# A Nanobody Against Rhodanese: Edits at Positions 52 to 108

The target is rhodanese from *Aerococcus*, possibly a single domain of it, and the binder is a nanobody (VHH).

Target sequence: MNQVTIEEFYDIVKADGSVNILDVRPRELYEEGHVPGAVHFPLSEIEDHLDDLDKDQVYYVICHDGKGSKKGTEILDKNGFNAINVEKGVPDYPGELEK

Starting binder sequence: QVQLVESGGGLVQTGGSLRLSCAASGRTSDIAFMGWFRQAPGKEREFVSSIYRVGGFRFYANSVKGRFTISRDNAKNTVYLQMNSLKAEDTAVYYCAAKESNLLRTRKPDSYDYWGQGTQVTVSS

Here is the predicted structure of the unmutated complex.
Amino acid sequence: MNQVTIEEFYDIVKADGSVNILDVRPRELYEEGHVPGAVHFPLSEIEDHLDDLDKDQVYYVICHDGKGSKKGTEILDKNGFNAINVEKGVPDYPGELEK
Amino acid sequence: QVQLVESGGGLVQTGGSLRLSCAASGRTSDIAFMGWFRQAPGKEREFVSSIYRVGGFRFYANSVKGRFTISRDNAKNTVYLQMNSLKAEDTAVYYCAAKESNLLRTRKPDSYDYWGQGTQVTVSS
């Protein structure tokens, strides 16, 4: 499993604002605040909507505490997608969030 | 209330290029995704490409990968579709679409809230 720390992730987002970020949290948490540019892709629905993803792109997967994103990354890996788990989660993100 | 206006369609030879534009107006701050669909006579509307308002999320139908490029100019609220290496099967009315939800559901027409009137693209031999 490929993964990065939340601090490495922050540096990546600062350096390149065009990275693909999947937020796998429930909708309520996503709407309270998420990393700028993150798209909502809930963990409970990942396997039903794999056709909305592209196998030749890299996706950073983030959740609230690192557990959901680890599971989400494992599902994506098993299905042939390029996914990188973000350790920890949105509450530990050092940058500003958007709503 | 969001209004979408397409432009840039026309007649082009096989192998040629066109660039479509879609200008959004009205309450555009709530738009999360914009994209392109197309419909040939007697066929259902099919997904072509979509782009998220920020970041790098861009999606393409397999039939257009490597030939079409979607891009955006947020200052103008405009999305572009650069179409290269055009083929006869690309002939269709091209529709711009927009949705407010940030949920990654971009390939089905039913997931989009607003639609343009369409612009005709005709690719001839």
């Amino acid at each position: 499993m490929n993964q990065v720390t939340i601090e490495e992730f922050y540096d990546i987002v600062k350096a390149d604002g065009s990275v693909n970020i999947l937020d796998v949290r429930p909708r309520e948490l996503y709407e309270e605040g998420h990393v700028p540019g993150a798209v909502h892709f809930p963990l409970s629905e990942i396997e039903d909507h794999l056709d909305d993803l592209d196998k030749d792109q890299v996706y950073y997967v983030i959740c609230h505490d690192g557990k959901g994103s680890k599971k989400g990354t494992e599902i994506l890996d098993k299905n042939g997608f390029n996914a990188i788990n973000v350790e920890k989660g949105v509450p530990d993100y050092p940058g500003e969030l958007e709503k | 209330q969001v209004q979408l206006v397409e432009s840039g369609g026309g007649l082009v030879q096989t192998g040629g290029s066109l660039r479509l534009s879609c200008a959004a107006s009205g309450r555009t701050s709530d738009i999360a995704f914009m994209g392109w669909f197309r419909q040939a006579p007697g066929k259902e509307r099919e997904f072509v490409s979509s782009i998220y308002r920020v970041g790098g999320f861009r999606f393409y139908a397999n039939s257009v990968k490597g030939r079409f490029t979607i891009s955006r100019d947020n200052a103008k609220n405009t999305v572009y579709l650069q179409m290269n290496s055009l083929k006869a099967e690309d002939t269709a009315v091209y529709y711009c679409a927009a949705k407010e939800s940030n949920l990654l559901r971009t390939r089905k027409p039913d997931s989009y809230d607003y639609w343009g009137q369409g612009t005709q693209v005709t690719v001839s031999s």

The structures here are computed, and so are the verdicts on binding: no laboratory affinity measurement supports either. Residues in both chains are numbered sequentially along the sequences shown.

## F to L at position 59

The first parent is the starting design. Its F59, in CDR2, makes only fleeting contact with the target's D52, L53 and Y59. Introduced into the parent, F to L at position 59 is predicted to produce a gain in binding to the target, so L59 is carried forward. L59 sits firmly against D52 and L53, and the binder's R107 now also rests on D51, while F57 loses its contact with I21. Both side chains are hydrophobic, so the likely reason is better fit rather than greasiness.

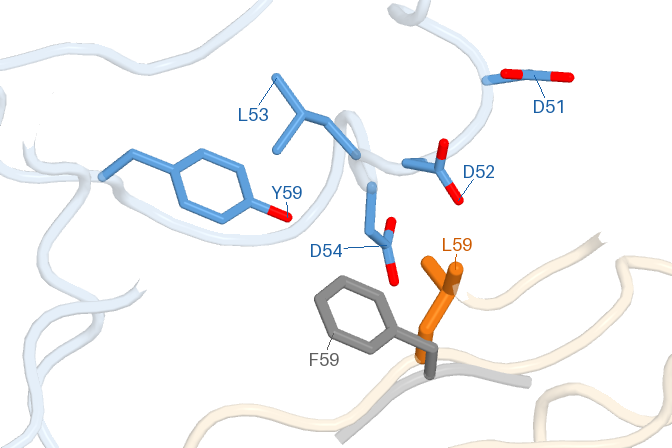
F59L, with the old side chain gray, the new one orange and target residues D51, D52, L53, D54 and Y59 blue. Throughout, dashed lines are the polar contacts of just the one model drawn; the text follows the consensus of the predictions, so the two can differ.

## R to T at position 58

R58, next door in CDR2, holds the target's Q57 through a backbone hydrogen bond; its long side chain has no listed contact. Introduced into this binder, R to T at position 58 is a predicted improvement for binding, and T58 joins L59 in the parent. The backbone bond stays, and the threonine side chain adds a hydrogen bond to Q57. A likely reason is that a short, uncharged side chain gives up less freedom on binding than an arginine with no partner.

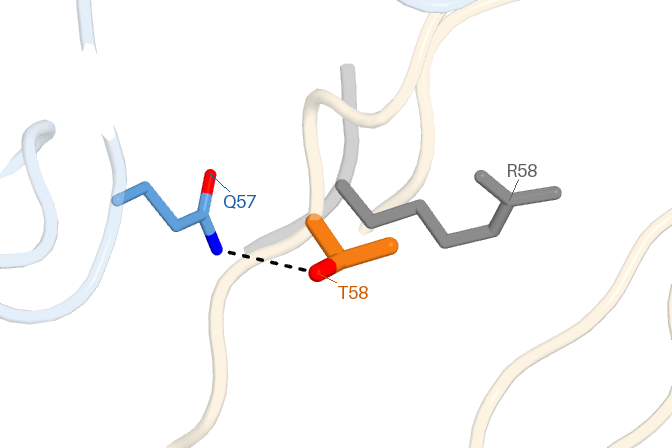
R58T beside target residue Q57.

## N to G at position 102

N102, in CDR3, lies against the target's Y30 and shares a backbone-to-backbone hydrogen bond with H40. The edit is N to G. The variant's affinity for the target is predicted to decrease by a wide margin, and the parent keeps N102. The bond with H40 survives, but the contact with Y30 is gone. Glycine has no side chain to offer Y30 and makes the loop more flexible, which probably accounts for the drop.

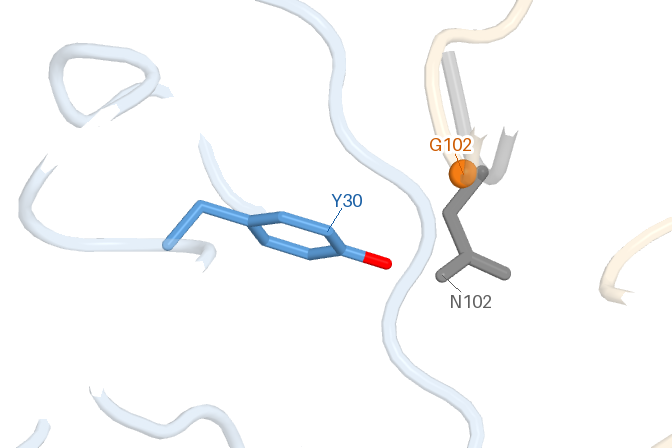
N102G beside target residue Y30.

## F to Y at position 57

F57, in CDR2, is buried among the target's N20, I21, L22, V39 and Y59, with a backbone hydrogen bond to N20. Introducing Y at position 57 is predicted to lower binding to the target, so F57 stays. The tyrosine side chain gains hydrogen bonds to the backbone of I21 and G37, but the residue loses its own backbone bond to N20 and its contacts with L22 and Y59. The new polar bonds probably don't repay those losses.

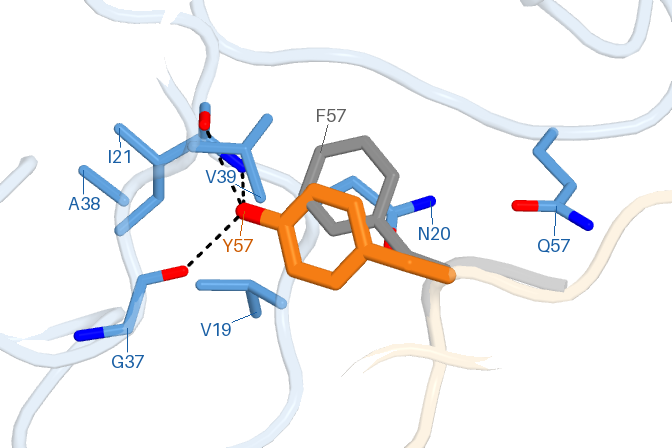
F57Y among target residues V19, N20, I21, G37, A38, V39 and Q57.

## F to H at position 57

The same phenylalanine is edited again, this time to histidine, which is smaller and more polar. Think of F to H at position 57 as a neutral edit for binding, as far as the prediction goes; the parent is unchanged. H57 keeps the backbone bond to N20 and the contact with Y59, loses L22, and adds a side-chain bond to the backbone of I21. Elsewhere, Y52 and N102 gain hydrogen bonds to the target's Y30 and Y52 touches A38, while R53 loses its salt bridge with E98. Keeping the N20 bond may be what separates histidine from tyrosine here.

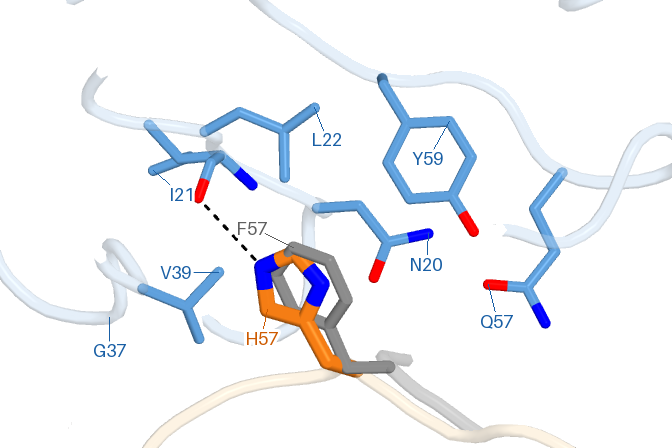
F57H among target residues N20, I21, L22, G37, V39, Q57 and Y59.

## K to R at position 108

K108 is in CDR3 but has no steady contact with the target. Introduced into the parent, K to R at position 108 is predicted to produce no net change in binding, and K108 remains. R108 finds no steady contact either. The edit preserves the positive charge at a position that doesn't engage the target, so little change is to be expected.

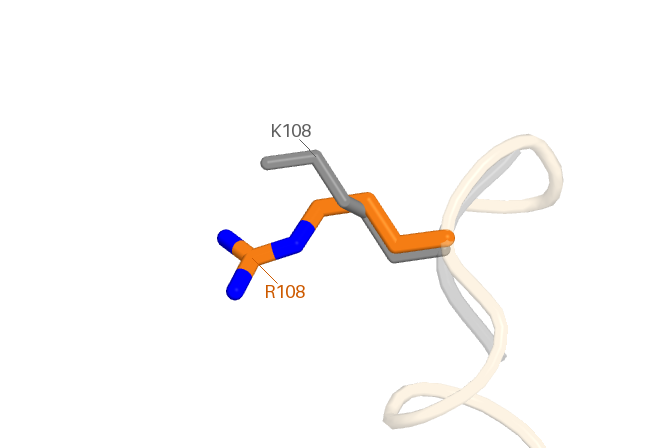
K108R, with no target residue close enough to be drawn.

## L to F at position 59

This edit restores the original phenylalanine, now alongside T58. In the parent, L59 rests on the target's D52, L53 and D54. Introduced into this binder, L to F at position 59 is a large predicted setback for binding, and L59 stays. F59 is left with a marginal contact with D52, and R107 loses its contact with D51, although Y52 gains a hydrogen bond to Y30. The larger, flat ring again seems to fit this spot poorly.

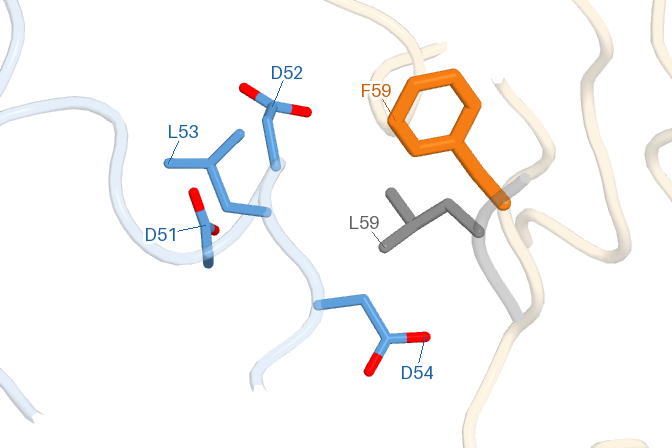
L59F beside target residues D51, D52, L53 and D54.

## T to I at position 58

T58 holds the target's Q57 twice, once through its backbone and once through its side chain. The edit is T to I. The variant's affinity for the target is predicted to increase, and I58 replaces T58 in the parent. The side-chain bond disappears, the backbone bond remains, and the binder's L104 gains contact with D52. The bond to Q57 was evidently not essential in the model, but the contacts don't clearly explain the gain.

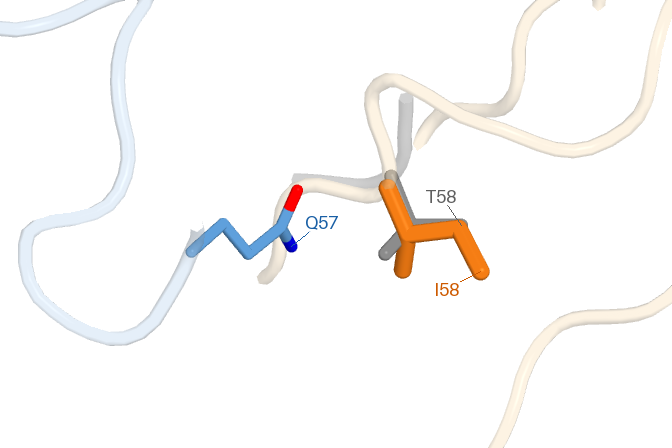
T58I beside target residue Q57.

## L to I at position 59

With I58 in place, L59 rests mainly on the target's D52. Introducing I at position 59 is predicted to lower binding to the target sharply, and L59 stays. I59 touches L53 instead of D52; T106 gains a hydrogen bond to D52, while L104 loses L53. Isoleucine matches leucine in size and greasiness but branches differently, so shape is the likely issue, though these modest contact changes don't account for so large a drop.

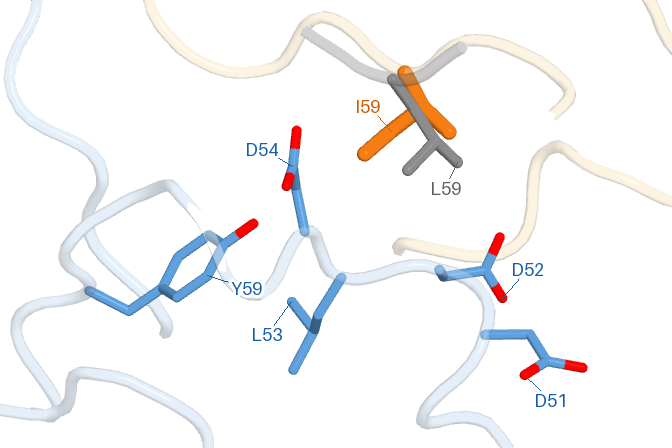
L59I beside target residues D51, D52, L53, D54 and Y59.

## N to W at position 102

N102 still lies against the target's Y30 and shares its backbone bond with H40. Think of N to W at position 102 as a severe predicted downgrade to binding; N102 is kept. W102 still reaches Y30, but its backbone bond with H40 is lost, as is L104's. L103 also comes away from H40 and P42. New contacts from L59 to L53 and from the backbone of R105 to D52 don't compensate. Tryptophan's bulk probably disturbs the loop around it.

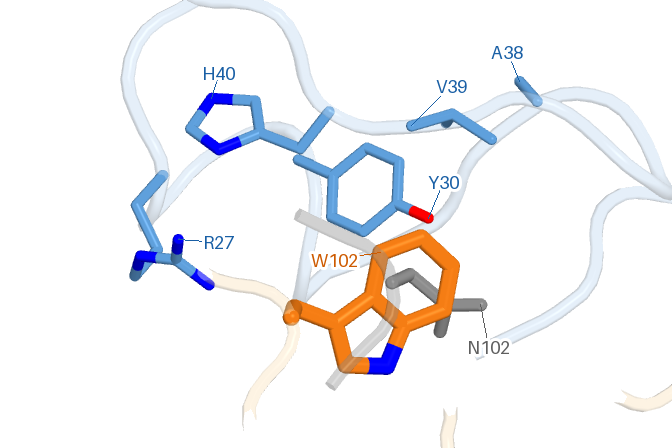
N102W among target residues R27, Y30, A38, V39 and H40.

## Y to H at position 52

Y52, in CDR2, lies on the target's G37 and V39, and its side chain hydrogen-bonds to the backbone of A38. Introduced into the parent, Y to H at position 52 is predicted to produce no net change in binding, and Y52 remains. H52 keeps only the contact with V39. The model seems to lean little on the lost contacts, including the bond to A38.

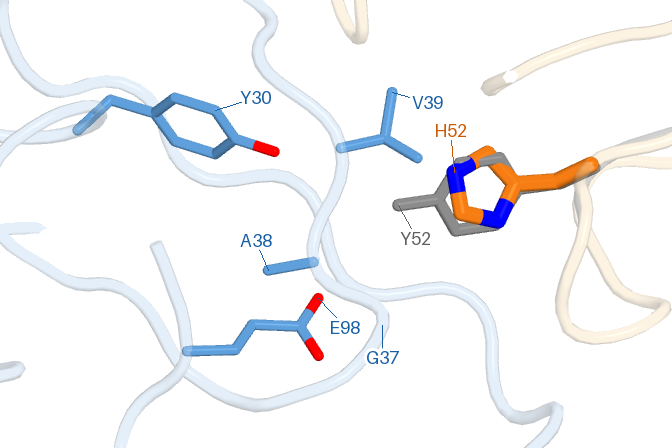
Y52H among target residues Y30, G37, A38, V39 and E98.

## L to I at position 103

L103, in CDR3, covers the target's H40 and P42. Introduced into this binder, L to I at position 103 is a neutral change for binding by prediction, and L103 stays. I103 keeps P42 and loses H40. The two side chains are equally hydrophobic and alike in size, which probably explains the tolerance.

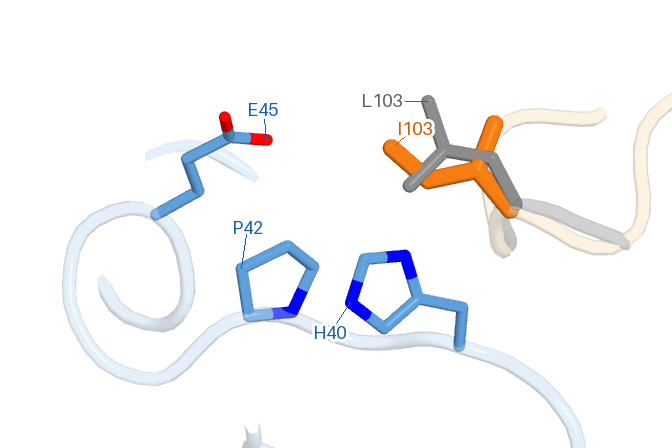
L103I beside target residues H40, P42 and E45.

## G to F at position 56

G56, in CDR2, makes only slight contact with the target's S18 and N20. The edit is G to F. The variant's affinity for the target is predicted to decrease, and G56 stays. F56 gains firm contact with G17 and S18, while Y52 loses its hydrogen bond to the backbone of A38. More contact doesn't mean better binding here; a large hydrophobic ring set against small glycine and serine residues may gain little.

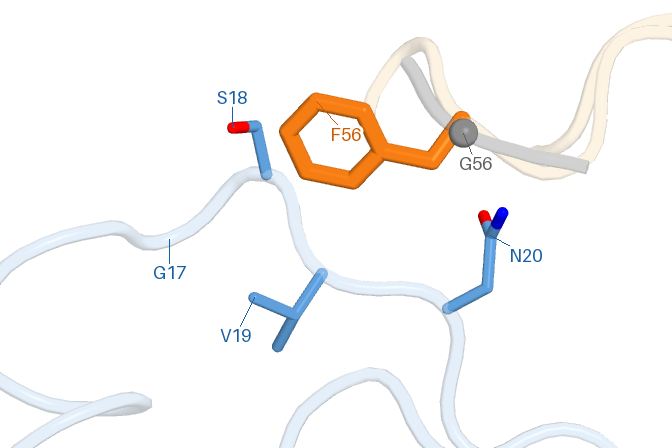
G56F beside target residues G17, S18, V19 and N20.

## L to F at position 104

L104, in CDR3, nestles against the target's V39, F41, D52 and L53 and pairs backbone to backbone with H40. Introducing F at position 104 is predicted to lower binding to the target severely, so L104 is kept. F104 holds on to V39, F41, L53 and the H40 pairing but loses D52, and T106 loses its backbone bond to D52. The bulkier, more rigid ring probably fits less well in this contact.

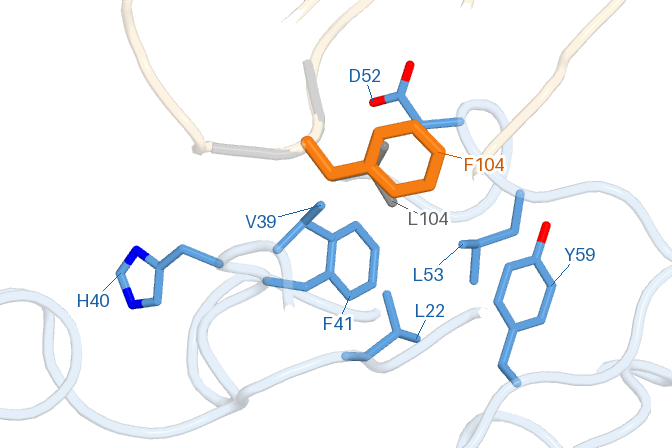
L104F among target residues L22, V39, H40, F41, D52, L53 and Y59.

## N to Q at position 102

N102 again starts with its contact on the target's Y30 and its backbone bond with H40. Think of N to Q at position 102 as a neutral edit for binding, by prediction; the parent keeps N102. Q102 retains both interactions and adds a side-chain hydrogen bond to Y30. Glutamine is an uncharged amide like asparagine, only slightly longer, so the similar result is reasonable.

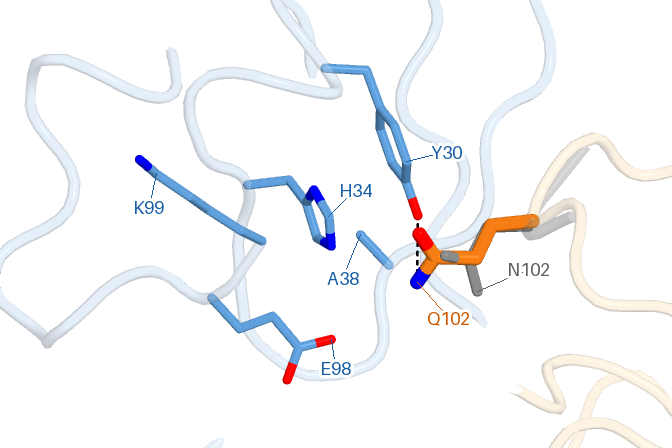
N102Q among target residues Y30, H34, A38, E98 and K99.

## N to D at position 102

The same asparagine, with the same contacts, now becomes aspartate, close to it in size but negatively charged. Introduced into the parent, N to D at position 102 is predicted to produce a loss in binding to the target, and N102 stays. D102 keeps both interactions and hydrogen-bonds to Y30, and R107 gains a backbone bond to D52, but L104 loses D52 and L53. A likely reason is the added negative charge facing a target surface rich in acidic residues.

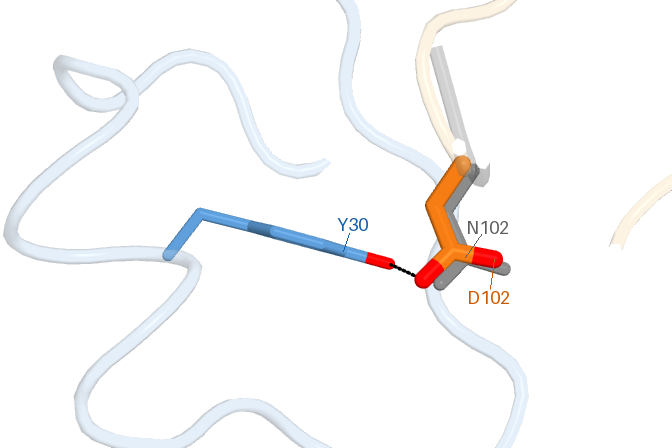
N102D beside target residue Y30.

## Y to W at position 52

Y52 still rests on the target's G37 and V39 and bonds to the backbone of A38. Introduced into this binder, Y to W at position 52 is a predicted setback for binding, and Y52 stays. W52 keeps G37 and V39 but trades the A38 bond for one to the backbone of G37, while N102 gains a hydrogen bond to Y30. With so much contact preserved, the larger ring system may simply be too bulky.

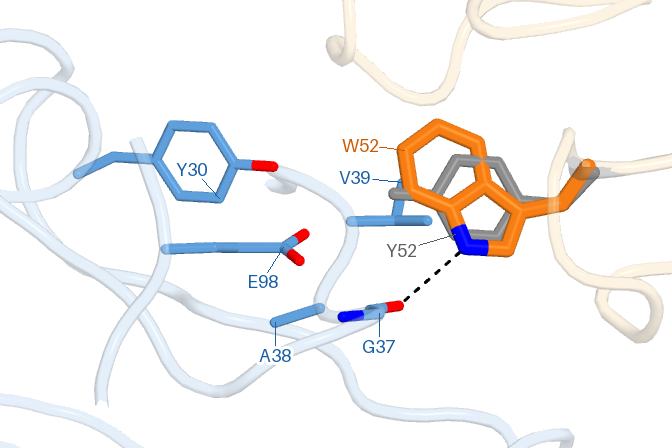
W52 replacing Y52 among target residues Y30, G37, A38, V39 and E98.

## The final design

The best design overall carries I58 and L59 in place of the starting R58 and F59. It is predicted to bind far better than the starting design.

Final binder sequence: QVQLVESGGGLVQTGGSLRLSCAASGRTSDIAFMGWFRQAPGKEREFVSSIYRVGGFILYANSVKGRFTISRDNAKNTVYLQMNSLKAEDTAVYYCAAKESNLLRTRKPDSYDYWGQGTQVTVSS

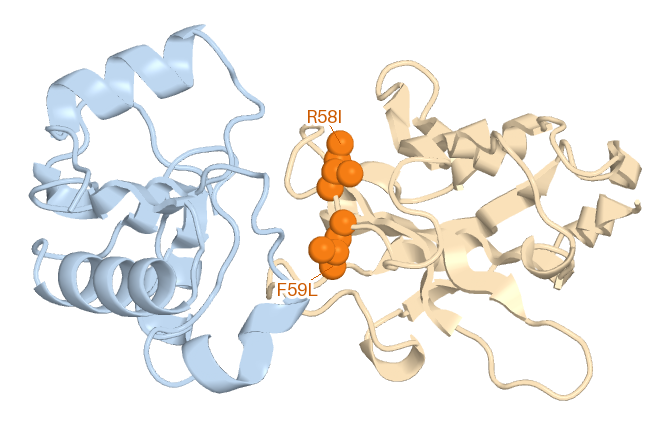
The whole final complex, target pale blue and binder pale orange, with the changed side chains as orange spheres.

## What this target wants from a binder

The predictions favor a hydrophobic core built from CDR2 and CDR3. At 104, leucine suits the patch formed by the target's V39, F41, D52 and L53, and phenylalanine is strongly disfavored. At 59, leucine beats both phenylalanine and isoleucine, so shape matters as well as greasiness. At 57, phenylalanine or histidine serves, while tyrosine costs binding. Position 103 accepts leucine or isoleucine against P42.

Position 102 wants a mid-sized, uncharged polar side chain beside Y30: asparagine or glutamine. Glycine, tryptophan and aspartate are all predicted to be worse, so neither a bare backbone, nor bulk, nor a negative charge belongs there. At 52, tyrosine and histidine are equivalent and tryptophan is too much. Position 56 is best left as glycine rather than filled with phenylalanine.

At 58, threonine improves on arginine and isoleucine improves on threonine, even without the side-chain bond to Q57. A hydrogen bond gained in a model is therefore no guarantee of stronger predicted binding.

The target's edge is acidic, and the binder meets it with basic residues: R53 with E98, K65 with D54 and D56, R105 with E45, and R107 with D51. Keeping these is sensible, but none was edited directly, and the R53 bridge vanishes in the neutral histidine variant at 57, so its value remains uncertain.